Designing a minibinder for a Lactobacillus antitoxin

The site on this target, the antitoxin subunit of a Lactobacillus toxin-antitoxin system, poses a problem of mixed chemistry. Aromatic and aliphatic side chains lie among charged and polar groups, so a binder must cover oily surface without stranding groups that need water or a partner. Every structure and binding outcome here is computed rather than measured.

Target sequence: MTESIKTPTVAETINDEYLQPLGLSTTDLAQAIHVPAARIKDILHGSQEITADISLRLAKFFGVSDAYFLNLQSDIDLRDAKKHLSRDLSAIKPFTEVQAKNKESLN

Starting binder, 91 residues: SEFERQLNLVVKGKHTEIRLDLEQRRELRKKIIEVLKAKGVPEAEAKKIAAIAIMRAFGKIENGEHVARIEKGNAPESLEELAKLLIKAAQ

Here is the predicted structure of the unmutated complex.
């Protein structure tokens, strides 16, 4: 039975789809990429965002593109933000639309 | 099916590029696990193989799409064919 779809966090995606299936602990990952375990813990618990330096370190370790984890974070964050901001965003008019309206009212 | 029509294929040089959004990638992961379990692979091992297969194949994200490069002439026509291709490549 399909339940209501909740957008996972970037931390949930990394943990559930990669770390857990590969058998990697936060300590294993932190040691492998040479960062304090507390920093990885914060990222995987969702209290810290992935920074460029972490993305580069993770990319090297996992053998993916440099910006892979930054882009994963951005994709999830953007998708989630669109769900929460849809009404607010519809109220924002593109610059060209505002400029065209200003010309119309001067006529 | 609807999902299979949503798979994006781009032929570039000697490779076919397959592009998936995040939801499609998760559906592929589930399919890989399903295929492996049908062959008698325990769920824990199937999850590990699926993670490796996806990581190796879709190690690049462009414009919200996960991108894999597959040899020309080997383009899968279904999600199940893609799953089997990735399983073979991960082993």
């Amino acid at each position: 039975m399909t339940e209501s779809i909740k957008t996972p966090t970037v931390a949930e995606t990394i943990n559930d789809e990669y770390l857990q299936p590969l058998g990697l602990s936060t300590t294993d990952l932190a040691q492998a990429i040479h960062v304090p375990a507390a920093r990885i813990k914060d990222i995987l618990h969702g209290s810290q965002e992935i920074t460029a330096d972490i993305s580069l370190r993770l990319a090297k370790f996992f053998g993916v593109s440099d910006a892979y984890f930054l882009n994963l974070q951005s994709d999830i964050d953007l998708r989630d933000a669109k769900k929460h901001l849809s009404r607010d965003l519809s109220a924002i008019k593109p610059f060209t639309e505002v400029q065209a309206k200003n010309k119309e009212s001067l006529n | 099916s609807e999902f299979e029509r949503q798979l994006n294929l781009v032929v570039k040089g000697k490779h076919t590029e397959i592009r998936l959004d995040l939801e499609q990638r998760r559906e592929l992961r589930k399919k890989i696990i399903e295929v492996l379990k049908a062959k008698g692979v325990p769920e824990a091992e199937a999850k590990k193989i699926a993670a490796i297969a996806i990581m190796r194949a879709f190690g690049k994200i462009e414009n919200g799409e996960h991108v894999a490069r597959i040899e020309k002439g080997n383009a899968p026509e279904s999600l199940e064919e893609l799953a089997k291709l990735l399983i073979k490549a991960a082993q």

Initially, binder Arg25 and Arg26 form salt bridges with target Glu17. On the binder's second helix, Lys48 and Ala51 meet target Pro21, Ile52 meets target Leu22, and Met55 lies against target Tyr18, Leu22 and Phe62. Further along, binder Gly59, Ile61 and His66 engage the target between Ser65 and Leu72. Each variant mutates the working design, the best binder so far, and is compared with it.

Problem. Would p.Arg29His with p.Gly64Asp help or hurt the interaction with the target?

Solution. Neither, really, in the prediction. In the first helix, His29 rests against target Glu17, which arginine only grazed, while loop residue Asp64 has no lasting contact. The binder shifts, gaining contacts with target Pro21 and Val64 but loosening at Ser65 and Leu72. The working design stays.

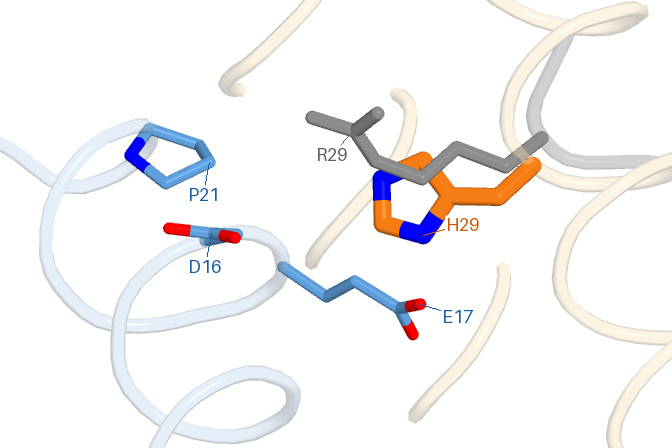
The p.Arg29His site near target Asp16, Glu17 and Pro21, with the old side chain gray, the new one orange and target residues blue. Only one of the repeated predictions is pictured each time, with dashes for its possible hydrogen bonds; the discussion ignores those that don't recur across predictions.

Problem. With p.Glu23Pro and p.Met55Gln, is binding stronger or weaker?

Solution. Much weaker, as predicted, with no reliable placement of the binder. Proline may disturb the first helix, where Glu23 had no lasting target contact, and glutamine brings a polar amide to the oily patch Met55 covered. Either could be responsible, and both are dropped.

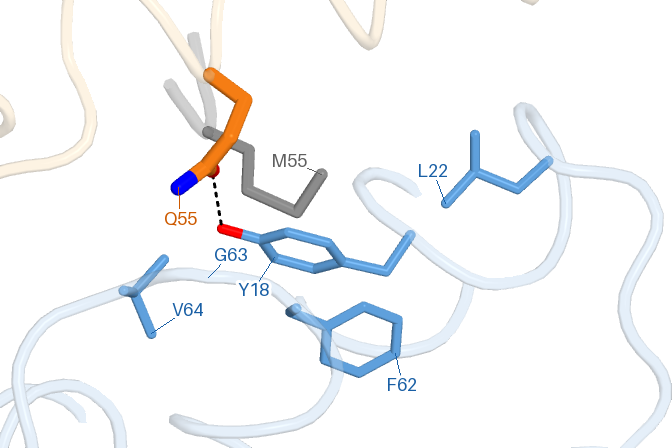
The p.Met55Gln site with target Tyr18, Leu22, Phe62 and Val64.

Problem. Is p.Ala51Trp with p.Gly64His likely to hurt the interaction?

Solution. Yes, it likely does, and the binding mode becomes uncertain. Binder Ala51 sat against target Pro21, where an indole ring may not fit, while Gly64 only brushed target Asp75. This discarded pair cannot separate the two effects.

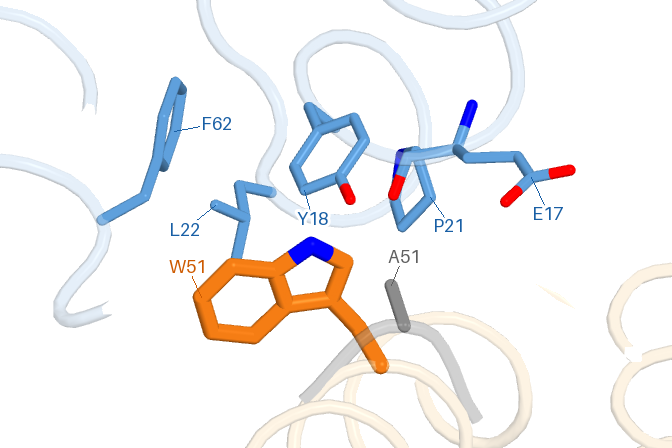
The p.Ala51Trp site with target Glu17, Tyr18, Pro21, Leu22 and Phe62.

Problem. Is binding enhanced by p.His66Tyr?

Solution. No, predicted binding is essentially unaltered. On the binder's fourth strand, tyrosine lies against target Tyr68 as histidine did. One aromatic ring replaces another without adding a contact, and the mutation is not adopted.

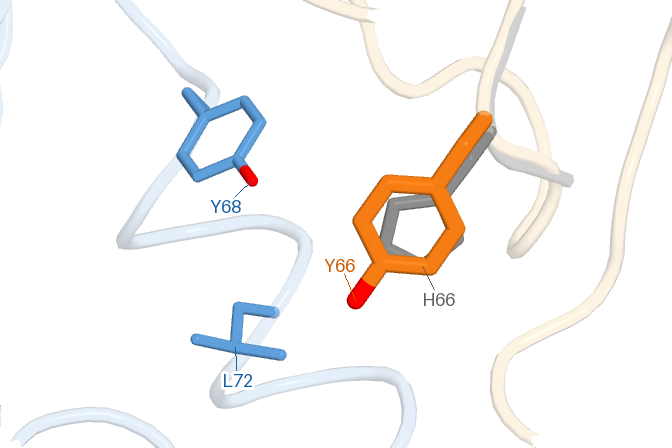
The p.His66Tyr site with target Tyr68 and Leu72.

Problem. Would p.Ala51Tyr with p.Lys60Thr help or hurt?

Solution. They are predicted to hurt, leaving no dependable arrangement of the complex. Binder Lys60, on the third strand, only skimmed target Ser65 and Tyr68. A large ring replacing Ala51 beside target Pro21 again suggests crowding, although threonine may contribute. Neither is kept.

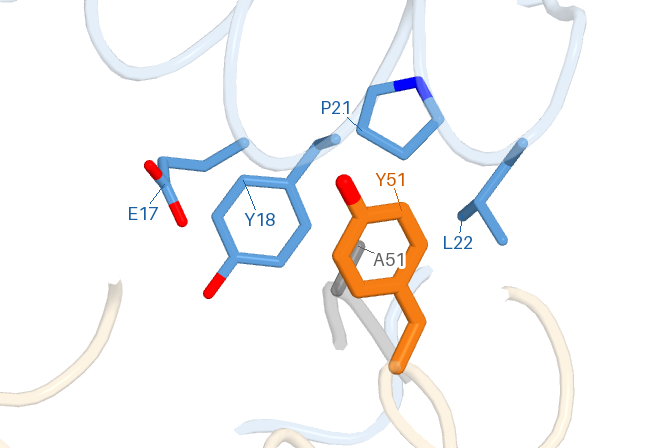
The p.Ala51Tyr site with target Glu17, Tyr18, Pro21 and Leu22.

Problem. Which word fits binding with p.Gly59Ala and p.Ile61Gly: stronger or weaker?

Solution. Neither; it is computed to be about equal. Binder residue 59 loses its backbone hydrogen bonds to target Ser65, and residue 61 loses its hold on target Tyr68, Asn71 and Leu72. New contacts from binder Lys47 to target Pro21 and binder Met55 to target Val64 may compensate. The working design stands.

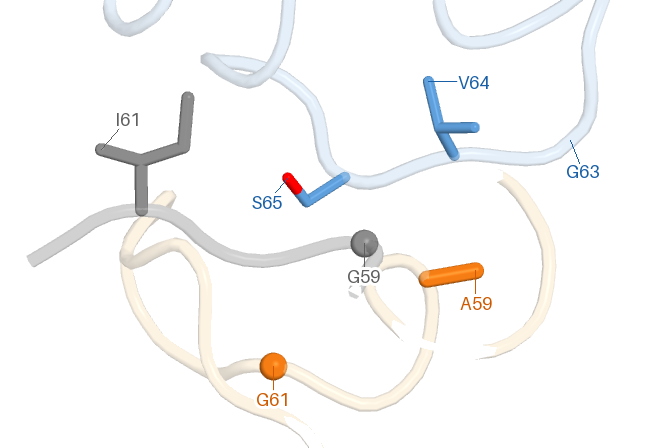
The p.Ile61Gly and p.Gly59Ala sites near target Gly63, Val64 and Ser65, with the old binder laid onto the new pose.

Problem. Is p.Met55Asp likely to harm the interaction?

Solution. Yes, severely, in the prediction, which finds no convincing pose. Methionine's flexible, nonpolar chain covered target Tyr18, Leu22 and Phe62. Aspartate is shorter and charged, and burying it there is probably costly, consistent with the earlier glutamine variant. Met55 stays.

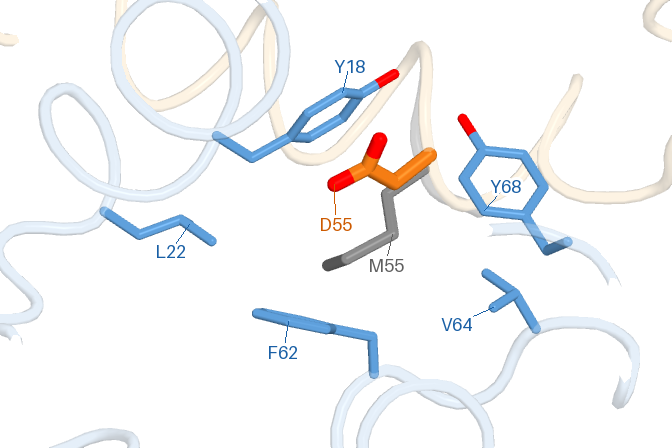
The p.Met55Asp variant laid onto the earlier design's pose, with target Tyr18, Leu22, Phe62, Val64 and Tyr68.

Problem. Does p.Lys47Tyr enhance binding?

Solution. No, modelled binding is essentially unchanged. Both side chains merely graze target Pro21 from the second helix, so the ring finds little to cover. A salt bridge appears between binder Arg29 and target Glu17, but the variant is not retained.

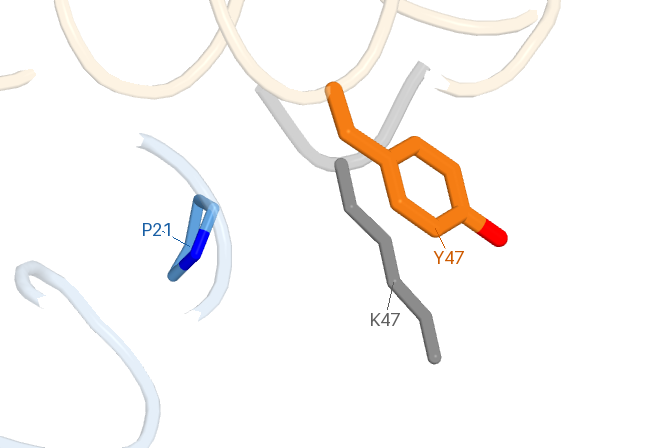
The p.Lys47Tyr site beside target Pro21.

Problem. Would p.Ala51Trp alone help or hurt?

Solution. It is predicted to hurt, and the binder again has no trustworthy placement. Tryptophan is therefore enough to do damage without the position 64 mutation. Together with the tyrosine variant, this suggests little room beside target Pro21, and Ala51 remains.

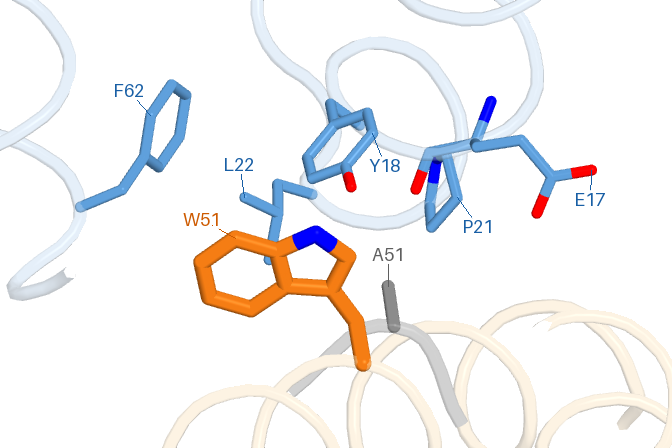
The lone p.Ala51Trp mutation with target Glu17, Tyr18, Pro21, Leu22 and Phe62.

Problem. Does p.Lys47Arg make binding stronger or weaker?

Solution. Neither; the prediction is about equal. Arginine keeps the positive charge and settles more fully against target Pro21, while binder Arg29 again pairs with target Glu17. Position 47 seems permissive, and lysine stays.

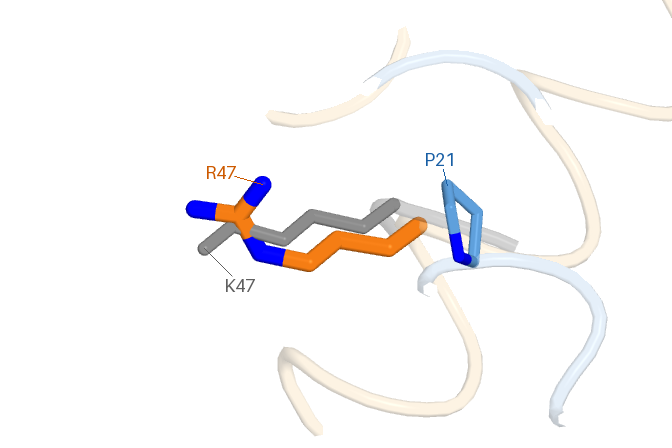
The p.Lys47Arg site beside target Pro21.

Problem. Are p.Lys48Met and p.Gly59Gln likely to hurt the interaction?

Solution. No, it probably stays the same. Binder Met48 only brushes target Pro21, where lysine made firmer contact. Gln59 preserves the hydrogen bonds to target Ser65, plausibly because they use the binder's backbone rather than a side chain. Neither mutation is carried forward.

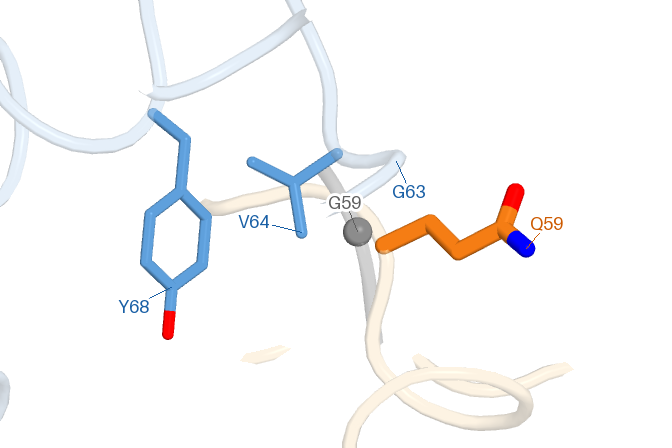
The p.Gly59Gln site with target Gly63, Val64 and Tyr68.

Problem. Is binding enhanced by p.Arg25Lys with p.Ile61Val?

Solution. No, it is computed to be essentially unaltered. Binder Lys25 retains the salt bridge to target Glu17 and hydrogen bonds to target Tyr68 instead of Tyr18. The smaller Val61 keeps target Tyr68 and Asn71 but loses Leu72. These conservative swaps are set aside.

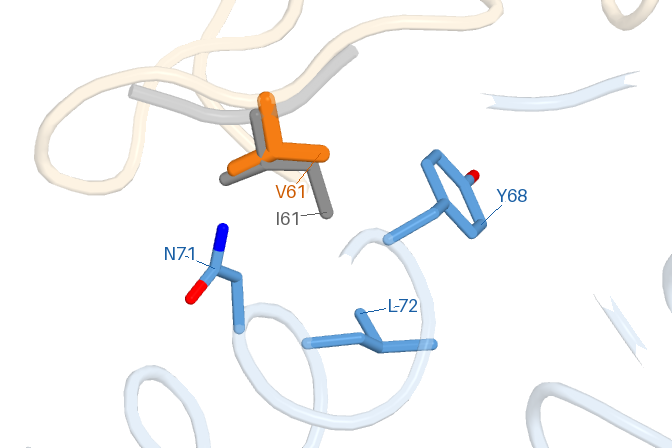
The p.Ile61Val site with target Tyr68, Asn71 and Leu72.

Problem. Would p.Arg25Leu with p.Lys39Glu help or hurt?

Solution. They are predicted to help, and both enter the working design. Leucine gives up arginine's bonds to target Glu17 and Tyr18, and neither new first-helix residue holds a lasting target contact. Binder Arg29 takes up a salt bridge with target Glu17, and binder Lys60 settles against target Ser65. These changes do not clearly explain the gain, and neither mutation can be credited alone.

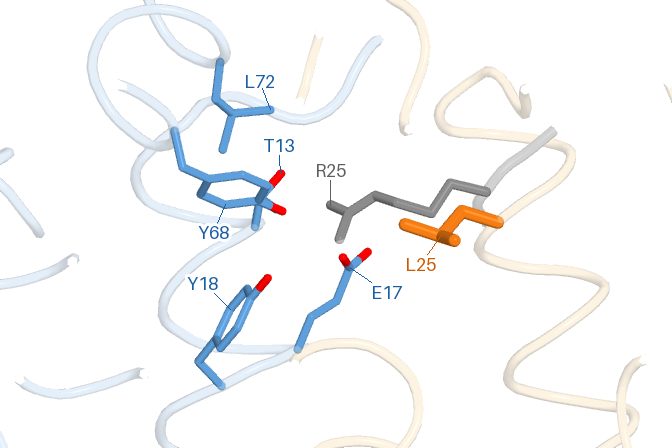
The p.Arg25Leu site with target Thr13, Glu17, Tyr18, Tyr68 and Leu72.

Problem. With p.Phe58Tyr, is binding stronger or weaker?

Solution. Weaker, according to the prediction. Either ring at this second-helix position only skims target Tyr68, and binder Lys60 loses its contact with target Ser65. The added hydroxyl may disturb the binder's own packing, though the contacts do not establish that. Phe58 stays.

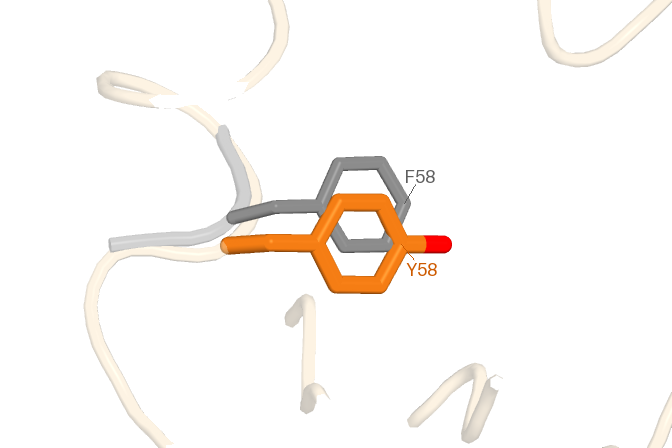
The p.Phe58Tyr site, with no target residue close enough to draw.

Problem. Is p.Arg26Trp with p.Met55Ile likely to hurt?

Solution. Yes, it likely hurts. Binder Trp26 gains contact with target Thr7 and Pro8 and a hydrogen bond to Glu17, where arginine was only loosely engaged. However, the branched Ile55 keeps target Tyr18 and Phe62 without reaching Leu22, and binder His66 loses a hydrogen bond to target Tyr68. The cause cannot be assigned, and both mutations are dropped.

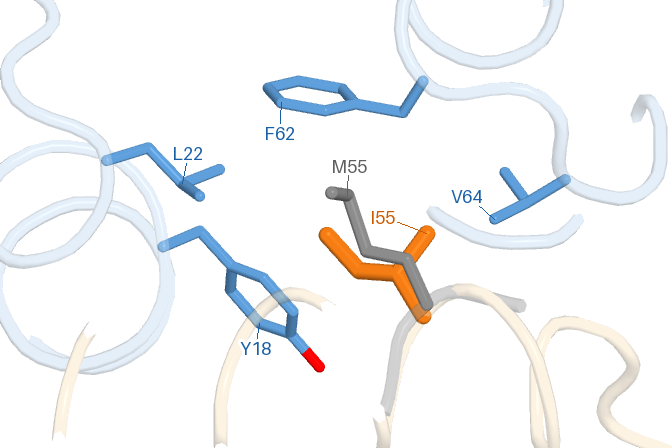
The p.Met55Ile site with target Tyr18, Leu22, Phe62 and Val64.

Problem. Does p.His66Tyr enhance binding in the current working design?

Solution. Yes, predicted binding is enhanced, and the mutation is kept. Tyrosine still lies against target Tyr68 but trades histidine's hydrogen bond there for one to target Asn71. Binder Leu22 also meets target Asp75 and binder Arg26 bonds to target Thr13, although Arg26 nears the like-charged target Arg79 and some contacts lapse, including the salt bridge from binder Arg29. The same mutation was neutral earlier, without the Asn71 bond, so its value appears to depend on context.

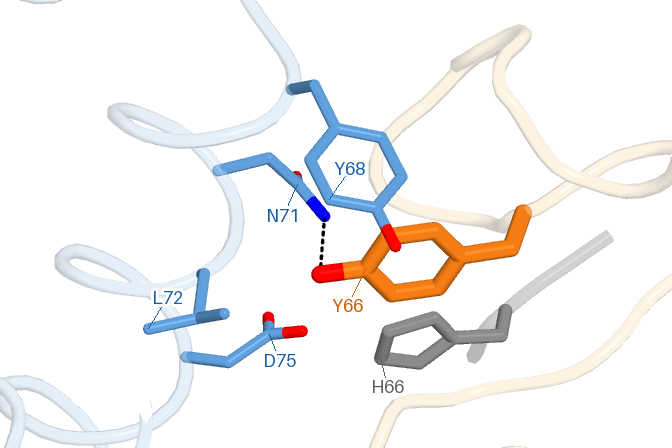
The p.His66Tyr site with target Tyr68, Asn71, Leu72 and Asp75.

Problem. Would p.Ala57Gly help or hurt?

Solution. It is predicted to help and joins the working design. Neither residue has a lasting target contact, but the salt bridge from binder Arg29 to target Glu17 returns. Glycine usually destabilizes helices; here it may let the second helix adjust, though the contacts leave the reason open.

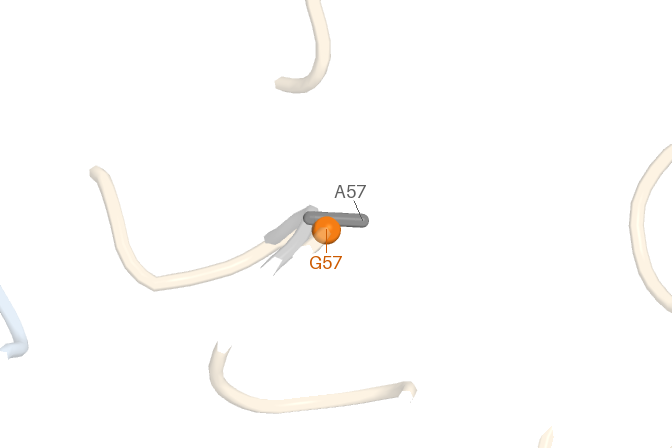
The p.Ala57Gly site, with no target residue close enough to draw.

Problem. Is binding stronger or weaker with p.Lys60Gln?

Solution. Neither; it is modelled as about equal. Glutamine hydrogen bonds to target Ser65, which lysine only grazed, and binder Ile61 also closes on that serine. Losing the salt bridge from binder Arg29 to target Glu17 may offset this. Lys60 remains.

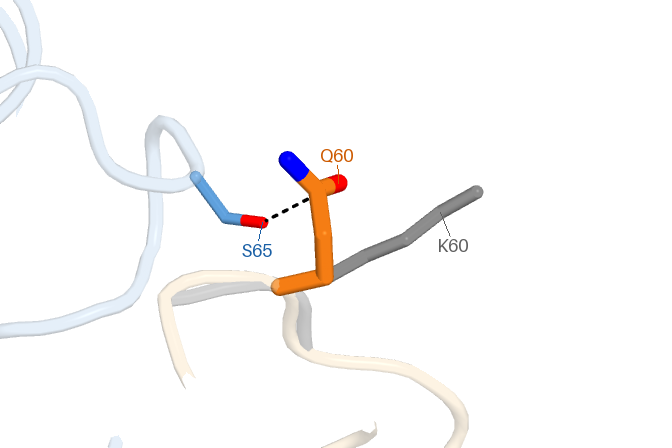
The p.Lys60Gln site beside target Ser65.

Problem. Is p.Glu23Ser likely to hurt the interaction?

Solution. Yes, the predicted loss is large, and no reliable pose emerges. Binder Glu23 makes only slight contact with target Arg79, too little to explain this. It may offset nearby positive charge or support the first helix, and either role would also fit the earlier proline variant. Glu23 stays.

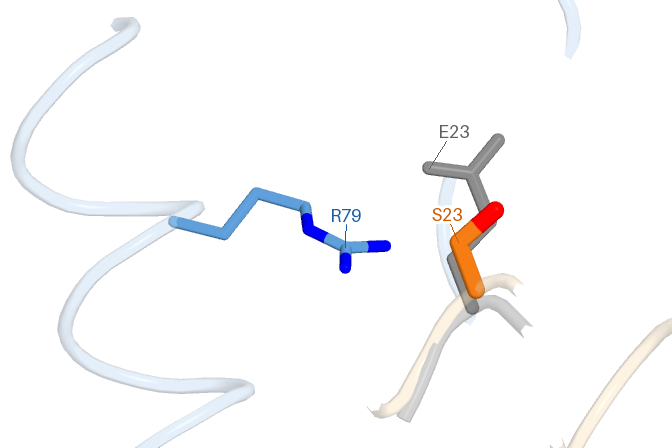
The p.Glu23Ser variant laid onto the earlier design's pose, beside target Arg79.

The best design overall carries p.Arg25Leu, p.Lys39Glu, p.Ala57Gly and p.His66Tyr. It is predicted to bind far better than the starting binder, with a confidently modelled interface.

Final sequence: SEFERQLNLVVKGKHTEIRLDLEQLRELRKKIIEVLKAEGVPEAEAKKIAAIAIMRGFGKIENGEYVARIEKGNAPESLEELAKLLIKAAQ

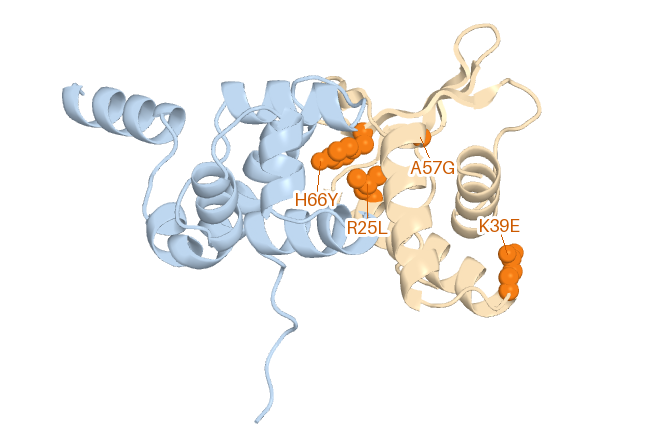
The final complex, with the target pale blue, the binder pale orange and side chains that differ from the start as orange spheres.

For this target, the predictions favor a nonpolar center: methionine at binder position 55 against target Tyr18, Phe62 and Val64, with a small Ala51 and an aliphatic Ile52 against target Leu22. The binder's own Leu22 covers target Leu72, Asp75 and Ile76. Binder Arg26 and Arg29 supply positive charge to target Glu17, while Tyr66 offers a ring to target Tyr68 and a hydrogen bond to Asn71. Binder positions 59 and 61 make backbone bonds to target Ser65 and, like position 47, tolerate other side chains.

The predictions also favor keeping binder Glu23, Phe58 and Gly57, and the Leu25 and Glu39 pair, despite their scant direct contact. They argue against large rings at position 51, a charged or probably any polar residue at 55, and a hydroxyl on the ring at 58.